# Editing a nanobody against bacterial thioredoxin

The target was a bacterial thioredoxin: MQDAPVCGQCGQEVLPPAPFSLTDASFERFIAKSELPVVVDFWAEWCGPCKMMAPQFAQAAKLLQGRAVLTKVETDANPQVSVRNRIRSIPTLALYRGGQEVKRQSGVMPAQELVRWIGV

The starting binder was this nanobody: QVQLVESGGGLVQAGGSLRLSCAASGRDFSSYAMGWFRQAPGKEREIVGAINSSGGSAYYADSVRGRVTISRDYAQNTVYLQMNSLKPEDTAVYYCAASRYRFFDDLVRPENYFYWGQGTQVTVSS

Predicted structure:
Amino acid sequence: MQDAPVCGQCGQEVLPPAPFSLTDASFERFIAKSELPVVVDFWAEWCGPCKMMAPQFAQAAKLLQGRAVLTKVETDANPQVSVRNRIRSIPTLALYRGGQEVKRQSGVMPAQELVRWIGV
Amino acid sequence: QVQLVESGGGLVQAGGSLRLSCAASGRDFSSYAMGWFRQAPGKEREIVGAINSSGGSAYYADSVRGRVTISRDYAQNTVYLQMNSLKPEDTAVYYCAASRYRFFDDLVRPENYFYWGQGTQVTVSS
């Protein structure tokens, strides 16, 4: 996770939410330990629609700060996560609650629709 | 049409290393993802690992992860399987195979490979 900027006057963190990456090393532990719902954007650099999804996903992360954690997995760099989660198309958005996948959807979604799809 | 020929198998002591080669002939080697599979006596053929067509990423089965490396040489149309820290459980016939699929979930499945070599025996003694 990228560190949040700090207010120069008061020293308090200003925490704009942004999606952060999960990897073969971190995915299972993060999903299992999160107290909030986790949304994962499975993507790859060669995938044009994934690039269309990215700004919508970032906007949804801002809207859902404190209610869901929005993350991403680059599928070529993380083949173990990709195989274990049976990723056969991208972008794929998957929602996890309590360590379990509860639903997934392939394709691009506007941020407003994504927030409703997550349902928090 | 692609033809595949494995080489480099043989007898090796536990803890040793071995490098298998898979020479491809035919057109468009660079367009195929490549897989290494193995079949031990009495067992079904299983994935060892796969490398995508660009060579930028590879999957390794959990049983061999950390002990094997797949690489490819586009100039020689060859795929390699470097195996280290070999165990008697690695004894099997090793097969190389080619697929047009792109995603690793597909590439771990033997039924998604269209061209196969005849296999090379690896025997690991204790």

The site on the target combined helical residues (Thr75 to Ala77, Gln80 and Ser82 to Arg84) with loop residues (Trp46, Pro79 and Arg86 to Ile90). The nanobody approached it with CDR2, CDR3 and some framework. Our numbering runs sequentially along each chain, without an antibody scheme.

Every structure and binding effect here was computed rather than measured. We will compare each mutant with the reference, meaning the best design up to that point, initially the starting nanobody.

## 1. S57R and F104I

With S57R and F104I, predicted binding weakened sharply. In the reference, CDR2's Ser57 hydrogen-bonded to the backbone of target Asp76, and CDR3's Phe104 rested on target Pro79. The mutant could not be placed reliably, so we cannot say which edit did the damage.

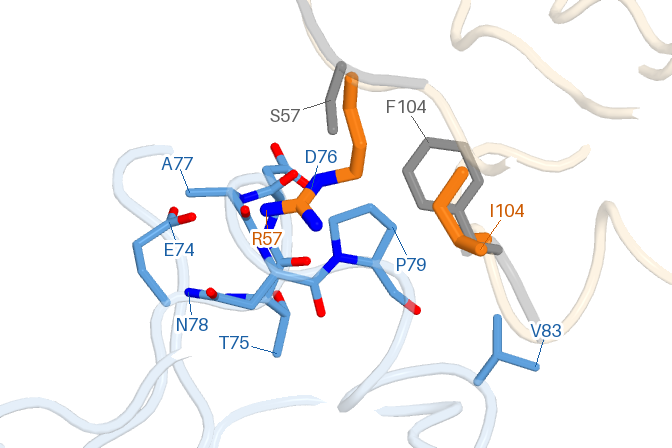
S57R and F104I, overlaid on the reference pose near target Asp76 and Pro79, with old side chains gray, new ones orange and target residues blue. These views use one predicted model apiece and draw its polar contacts as dashes; a bond that most other predictions lack is treated as absent in the text.

## 2. R102L and F103Y

Edited by R102L and F103Y, the binder was expected to bind much less strongly. In CDR3, Arg102 had lain against target Trp46, while Phe103 touched Trp46, Arg88, Ser89 and Ile90. No dependable pose emerged. Losing the arginine or adding a hydroxyl in close quarters could each have been costly.

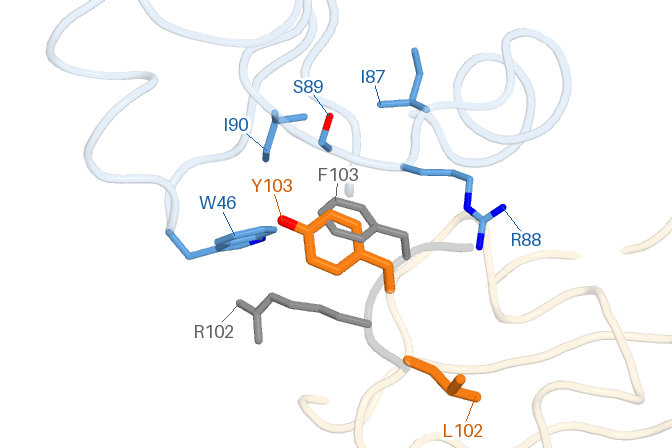
R102L and F103Y, overlaid on the reference pose beside target Trp46 and Ile87 to Ile90.

## 3. N52L and R102D

The outcome of N52L and R102D was a large predicted loss of binding. CDR2's Asn52 had only grazed target Asp76. Aspartate at 102 shortened the side chain facing target Trp46 and reversed its charge, but with the pose uncertain, that remained only a suspect.

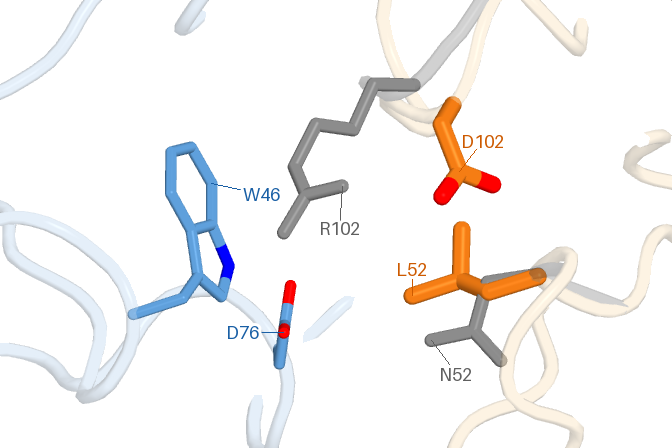
N52L and R102D, overlaid on the reference pose with target Trp46 and Asp76.

## 4. A58N

With A58N, the computed affinity for the target fell. Ala58, in CDR2, had made only glancing contact with target Pro79, and the mutant had no trustworthy pose. So faint a contact does not explain the loss.

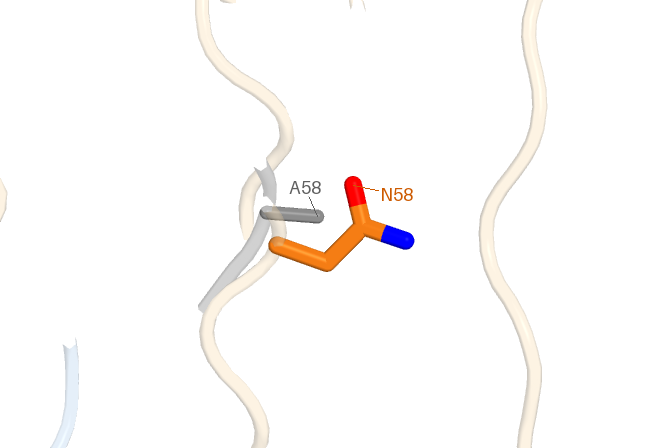
A58N, with no target residue near enough to draw.

## 5. R102F and Y113W

Once R102F and Y113W were introduced, the nanobody became a much weaker binder in prediction. CDR3's Tyr113 had no stable contact with the target, so suspicion fell on losing Arg102 from target Trp46. The mutant's placement was unresolved, though, and Trp113 might have disturbed the loop.

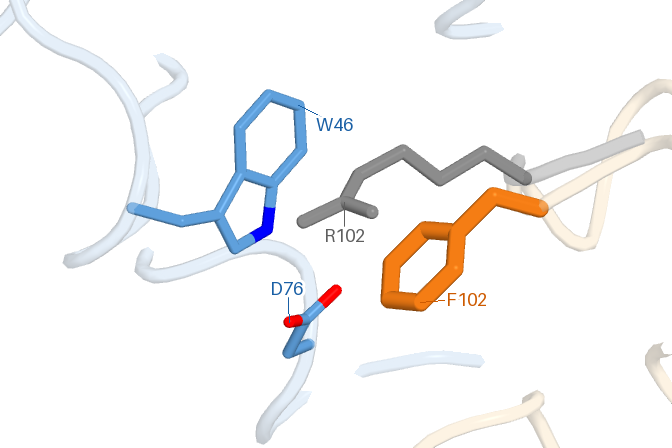
R102F, overlaid on the reference pose with target Trp46 and Asp76.

## 6. A58T

With A58T, modelled binding weakened greatly. Again, replacing an alanine that hardly reached target Pro79 left no convincing pose. Both threonine and asparagine are larger and more polar, so perhaps CDR2 needs a small side chain here to keep its shape.

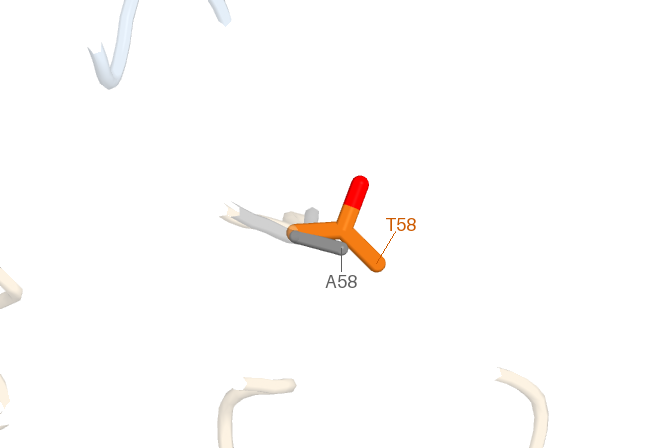
A58T, overlaid on the reference pose, with no target residue within drawing range.

## 7. Y59D and F103S

Given Y59D and F103S, the binder was predicted to hold the target far less strongly. CDR2's Tyr59 had covered target Pro79, Gln80 and Val83, while Phe103 bridged target Trp46 and the Arg88 to Ile90 loop. Swapping two rings for small polar groups probably removed much of the packing, and no reliable pose remained.

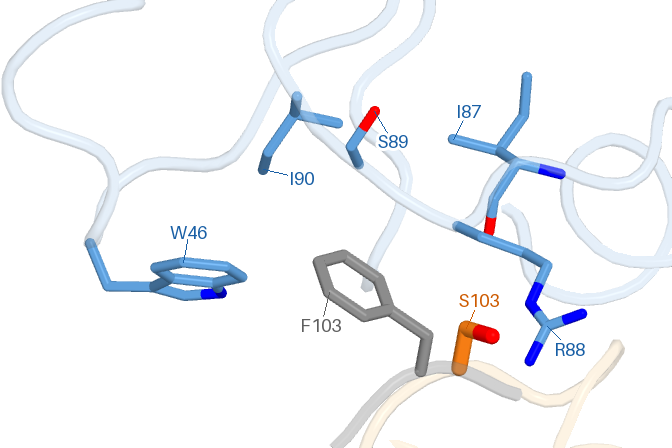
F103S, overlaid on the reference pose beside target Trp46 and Ile87 to Ile90.

## 8. N52E and F104N

The outcome of N52E and F104N was a steep loss of computed binding. Glutamate at 52 may have brought negative charge near target Asp76, while asparagine removed the ring that had met target Pro79. Without a credible pose, we could not separate these possibilities.

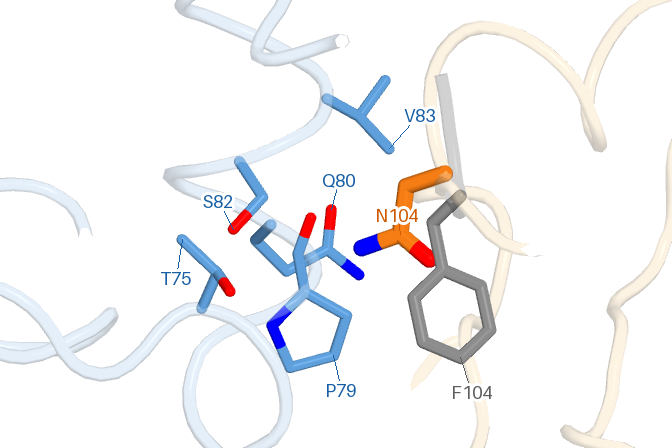
F104N, overlaid on the reference pose near target Thr75, Pro79, Ser82 and Val83.

## 9. S57D and A58M

With S57D and A58M, predicted affinity fell a long way, and the pose became uncertain. An acid replaced the serine bonded to the backbone of target Asp76, and a long side chain replaced Ala58. The earlier single edits at 58 suggested that methionine alone could have hurt.

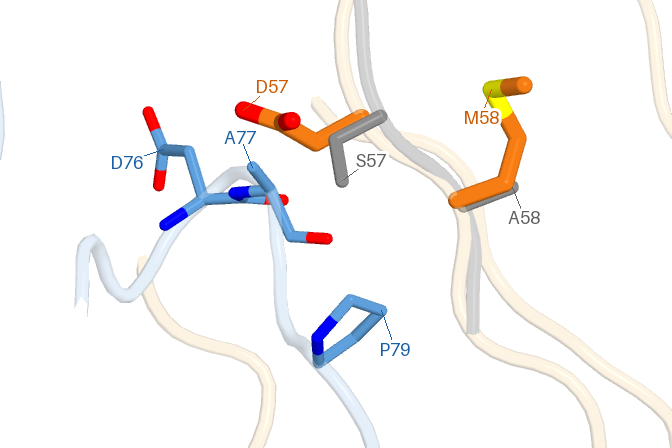
S57D and A58M, overlaid on the reference pose near target Asp76, Ala77 and Pro79.

## 10. F103L and D105E

Once F103L and D105E were introduced, the nanobody became a much tighter binder in prediction. Leu103 kept all of phenylalanine's partners: target Trp46, Arg88, Ser89 and Ile90. In the same loop, Glu105 lost aspartate's salt bridge to target Arg88, but still packed against Arg86 and Arg88 and now reached Ile87. The binder's Phe104 also gained contact with target Asp76.

Perhaps CDR3 had settled more snugly, although neither edit could take the credit alone. This mutant became the reference.

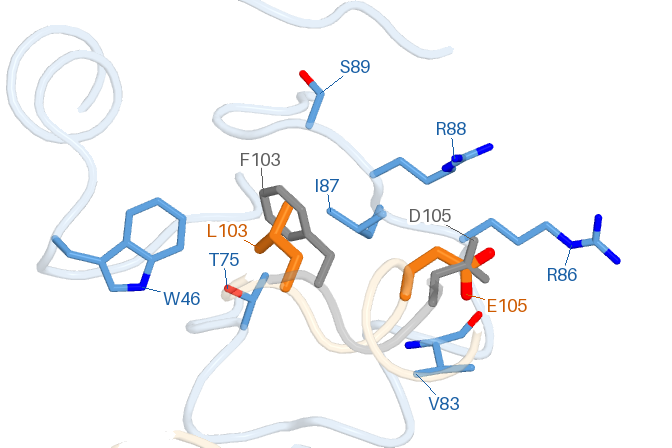
F103L and D105E with target Trp46 and Arg86 to Ser89.

## 11. F104W

With F104W, predicted binding improved. Phenylalanine had packed against target Asp76 and Pro79. Trp104 kept Pro79, added Ser82, and hydrogen-bonded to the backbone of Thr75 and Asp76. Tryptophan offers a broader ring and an NH donor that phenylalanine lacks, which plausibly suited this mix of packing surface and backbone. The edit was carried into the reference.

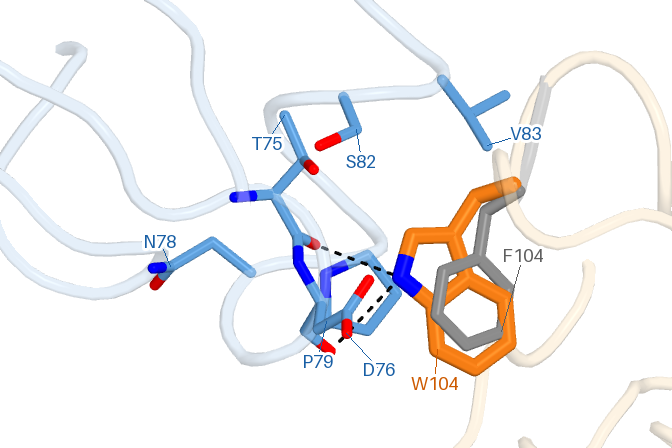
F104W with target Thr75, Asp76, Pro79 and Ser82.

## 12. S57F

Edited by S57F, the binder was expected to bind about as strongly. Serine's hydrogen bond to the backbone of target Asp76 gave way to packing against Asp76 and Ala77. One interaction apparently paid for the other, and the reference kept Ser57.

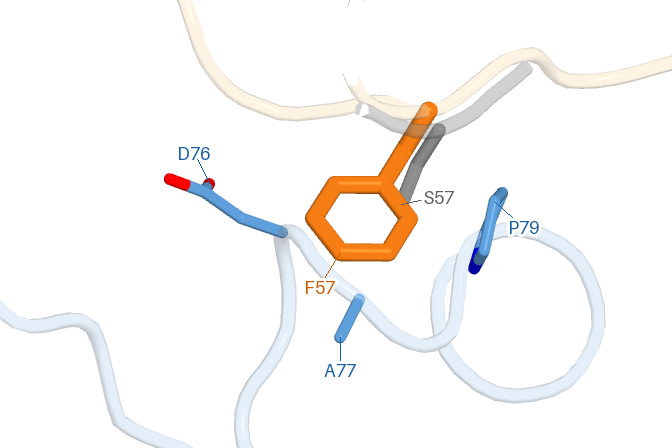
S57F beside target Asp76, Ala77 and Pro79.

## 13. V108I

The outcome of V108I was no real change in modelled binding. This CDR3 position touched target Val83 with either side chain, so the extra carbon found no new partner. Framework Arg65 gained a hydrogen bond to target Gln80 without evident benefit. Val108 stayed.

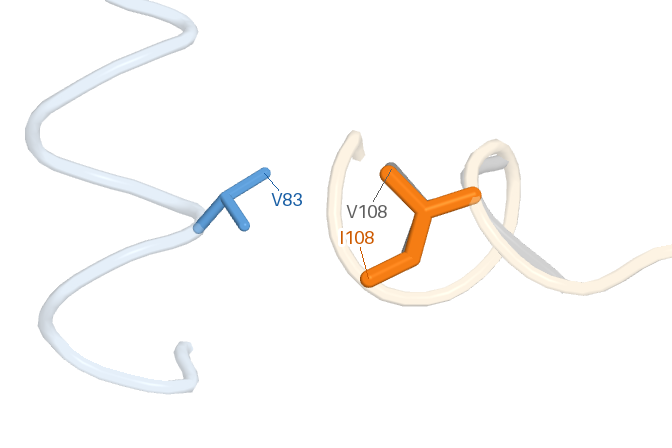
V108I next to target Val83.

## 14. R109Q

With R109Q, computed affinity stayed roughly where it was. CDR3's Arg109 had sat near target Arg88, positive beside positive, whereas glutamine made no lasting contact. Any repulsion was probably mild, and the edit was not kept.

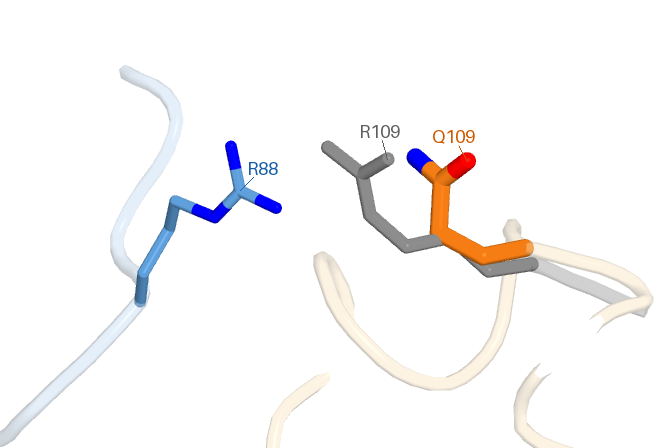
R109Q with target Arg88.

## 15. S57T and E105D

Once S57T and E105D were introduced, the binder became neither tighter nor weaker in prediction. Thr57 kept the bond to the backbone of target Asp76 and added packing on Ala77 and Pro79. Asp105 gave up target Ile87 but recovered the Arg88 salt bridge, and framework Arg65 bonded to target Gln80.

The reference stood. This result hinted that Leu103 had driven the gain in mutant 10, though Thr57 could have masked a cost of returning to aspartate.

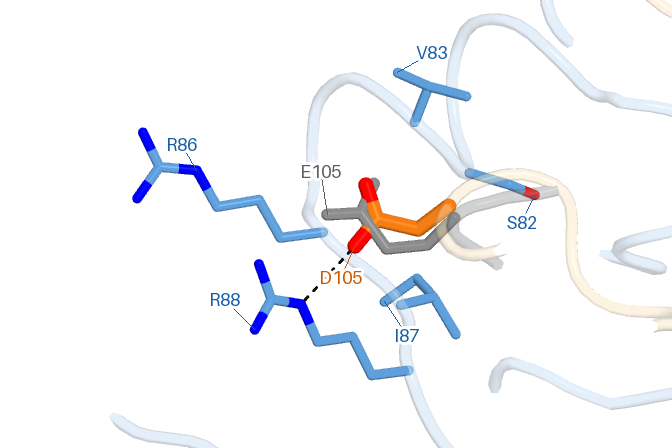
E105D with target Arg86, Ile87 and Arg88.

## 16. E105R

With E105R, predicted binding weakened. Arg105 retained glutamate's packing against target Arg86 and Ile87 and also touched Arg88, placing two positive charges together. The binder's Arg109 was no longer near Arg88. This basic loop likely prefers an acid at 105, even without a salt bridge, and Glu105 remained.

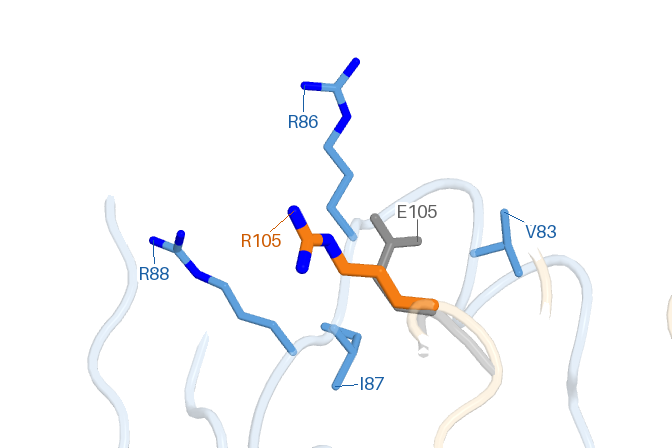
E105R with target Arg86, Ile87 and Arg88.

## 17. Y59F and R102E

Given Y59F and R102E, the binder was predicted to bind far less strongly. Phe59 still covered target Pro79, Gln80 and Val83, and Glu102 still touched target Trp46, though Glu105 lost target Ile87. The contacts changed little, so chemistry may have mattered more: arginine can make a cation–π interaction with tryptophan, and glutamate cannot. Neither edit was kept.

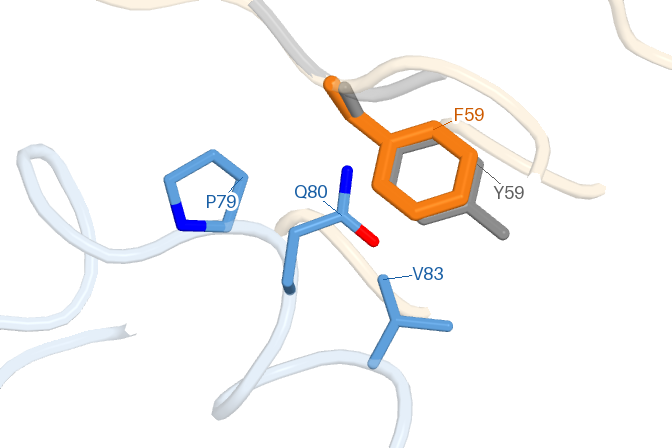
Y59F with target Pro79, Gln80 and Val83.

## 18. Y59F and R109S

The outcome of Y59F and R109S was essentially no change in predicted binding. Phe59 preserved tyrosine's contacts, and Ser109, unlike the arginine near target Arg88, had no steady partner. The tyrosine hydroxyl thus looked dispensable, pointing to R102E as the likely cause of the previous loss. The reference was unchanged.

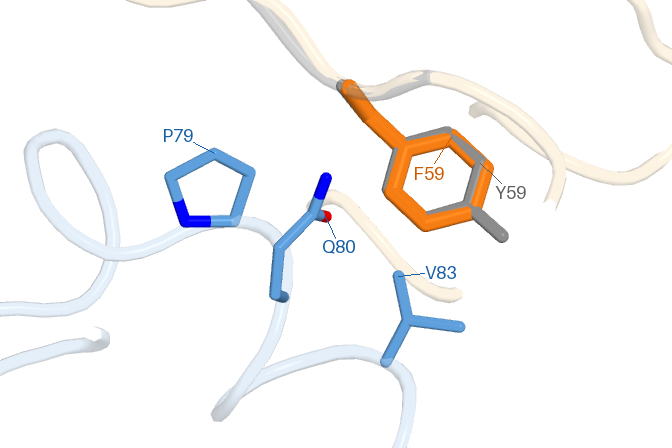
Y59F alongside target Pro79, Gln80 and Val83.

## What this target wants from a binder

The best design was mutant 11, which carried F103L, F104W and D105E: QVQLVESGGGLVQAGGSLRLSCAASGRDFSSYAMGWFRQAPGKEREIVGAINSSGGSAYYADSVRGRVTISRDYAQNTVYLQMNSLKPEDTAVYYCAASRYRLWEDLVRPENYFYWGQGTQVTVSS

Its predicted binding was far better than the starting nanobody's, and its interface was modelled with confidence.

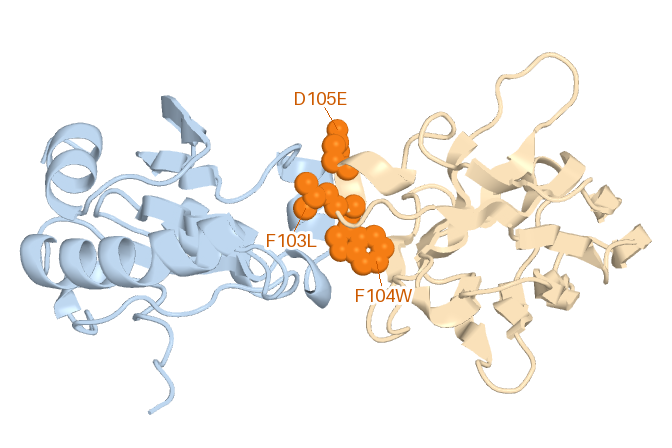
The final complex, with the target pale blue, the binder pale orange and side chains that differ from the start as orange spheres.

The predictions favored an interface centered on binder positions 102 to 105. They favored arginine at 102, against target Trp46; every replacement fared badly, though always alongside another edit. At 103 they favored leucine, between Trp46 and the Arg88 to Ile90 loop, and at 104 tryptophan, packing on Pro79 and Ser82 while bonding to the target's backbone. Position 105 suited an acid, probably of either length, facing the target's arginines.

Around that core, they favored alanine at 58, an aromatic ring at 59 over target Pro79, Gln80 and Val83, and valine or isoleucine at 108. Framework Tyr60 and Arg65 met target Gln80, and Asp62 formed a salt bridge with target Arg84, but these positions were never edited. Position 57 tolerated several uncharged side chains, and removing the charge at 109 made little difference.

The clearest things to avoid were a larger residue at 58 and a positive charge at 105. Replacing Arg102, charging 57, or putting small polar residues at 59, 103 or 104 also looked unfavorable in the predictions, although that evidence came only from paired edits.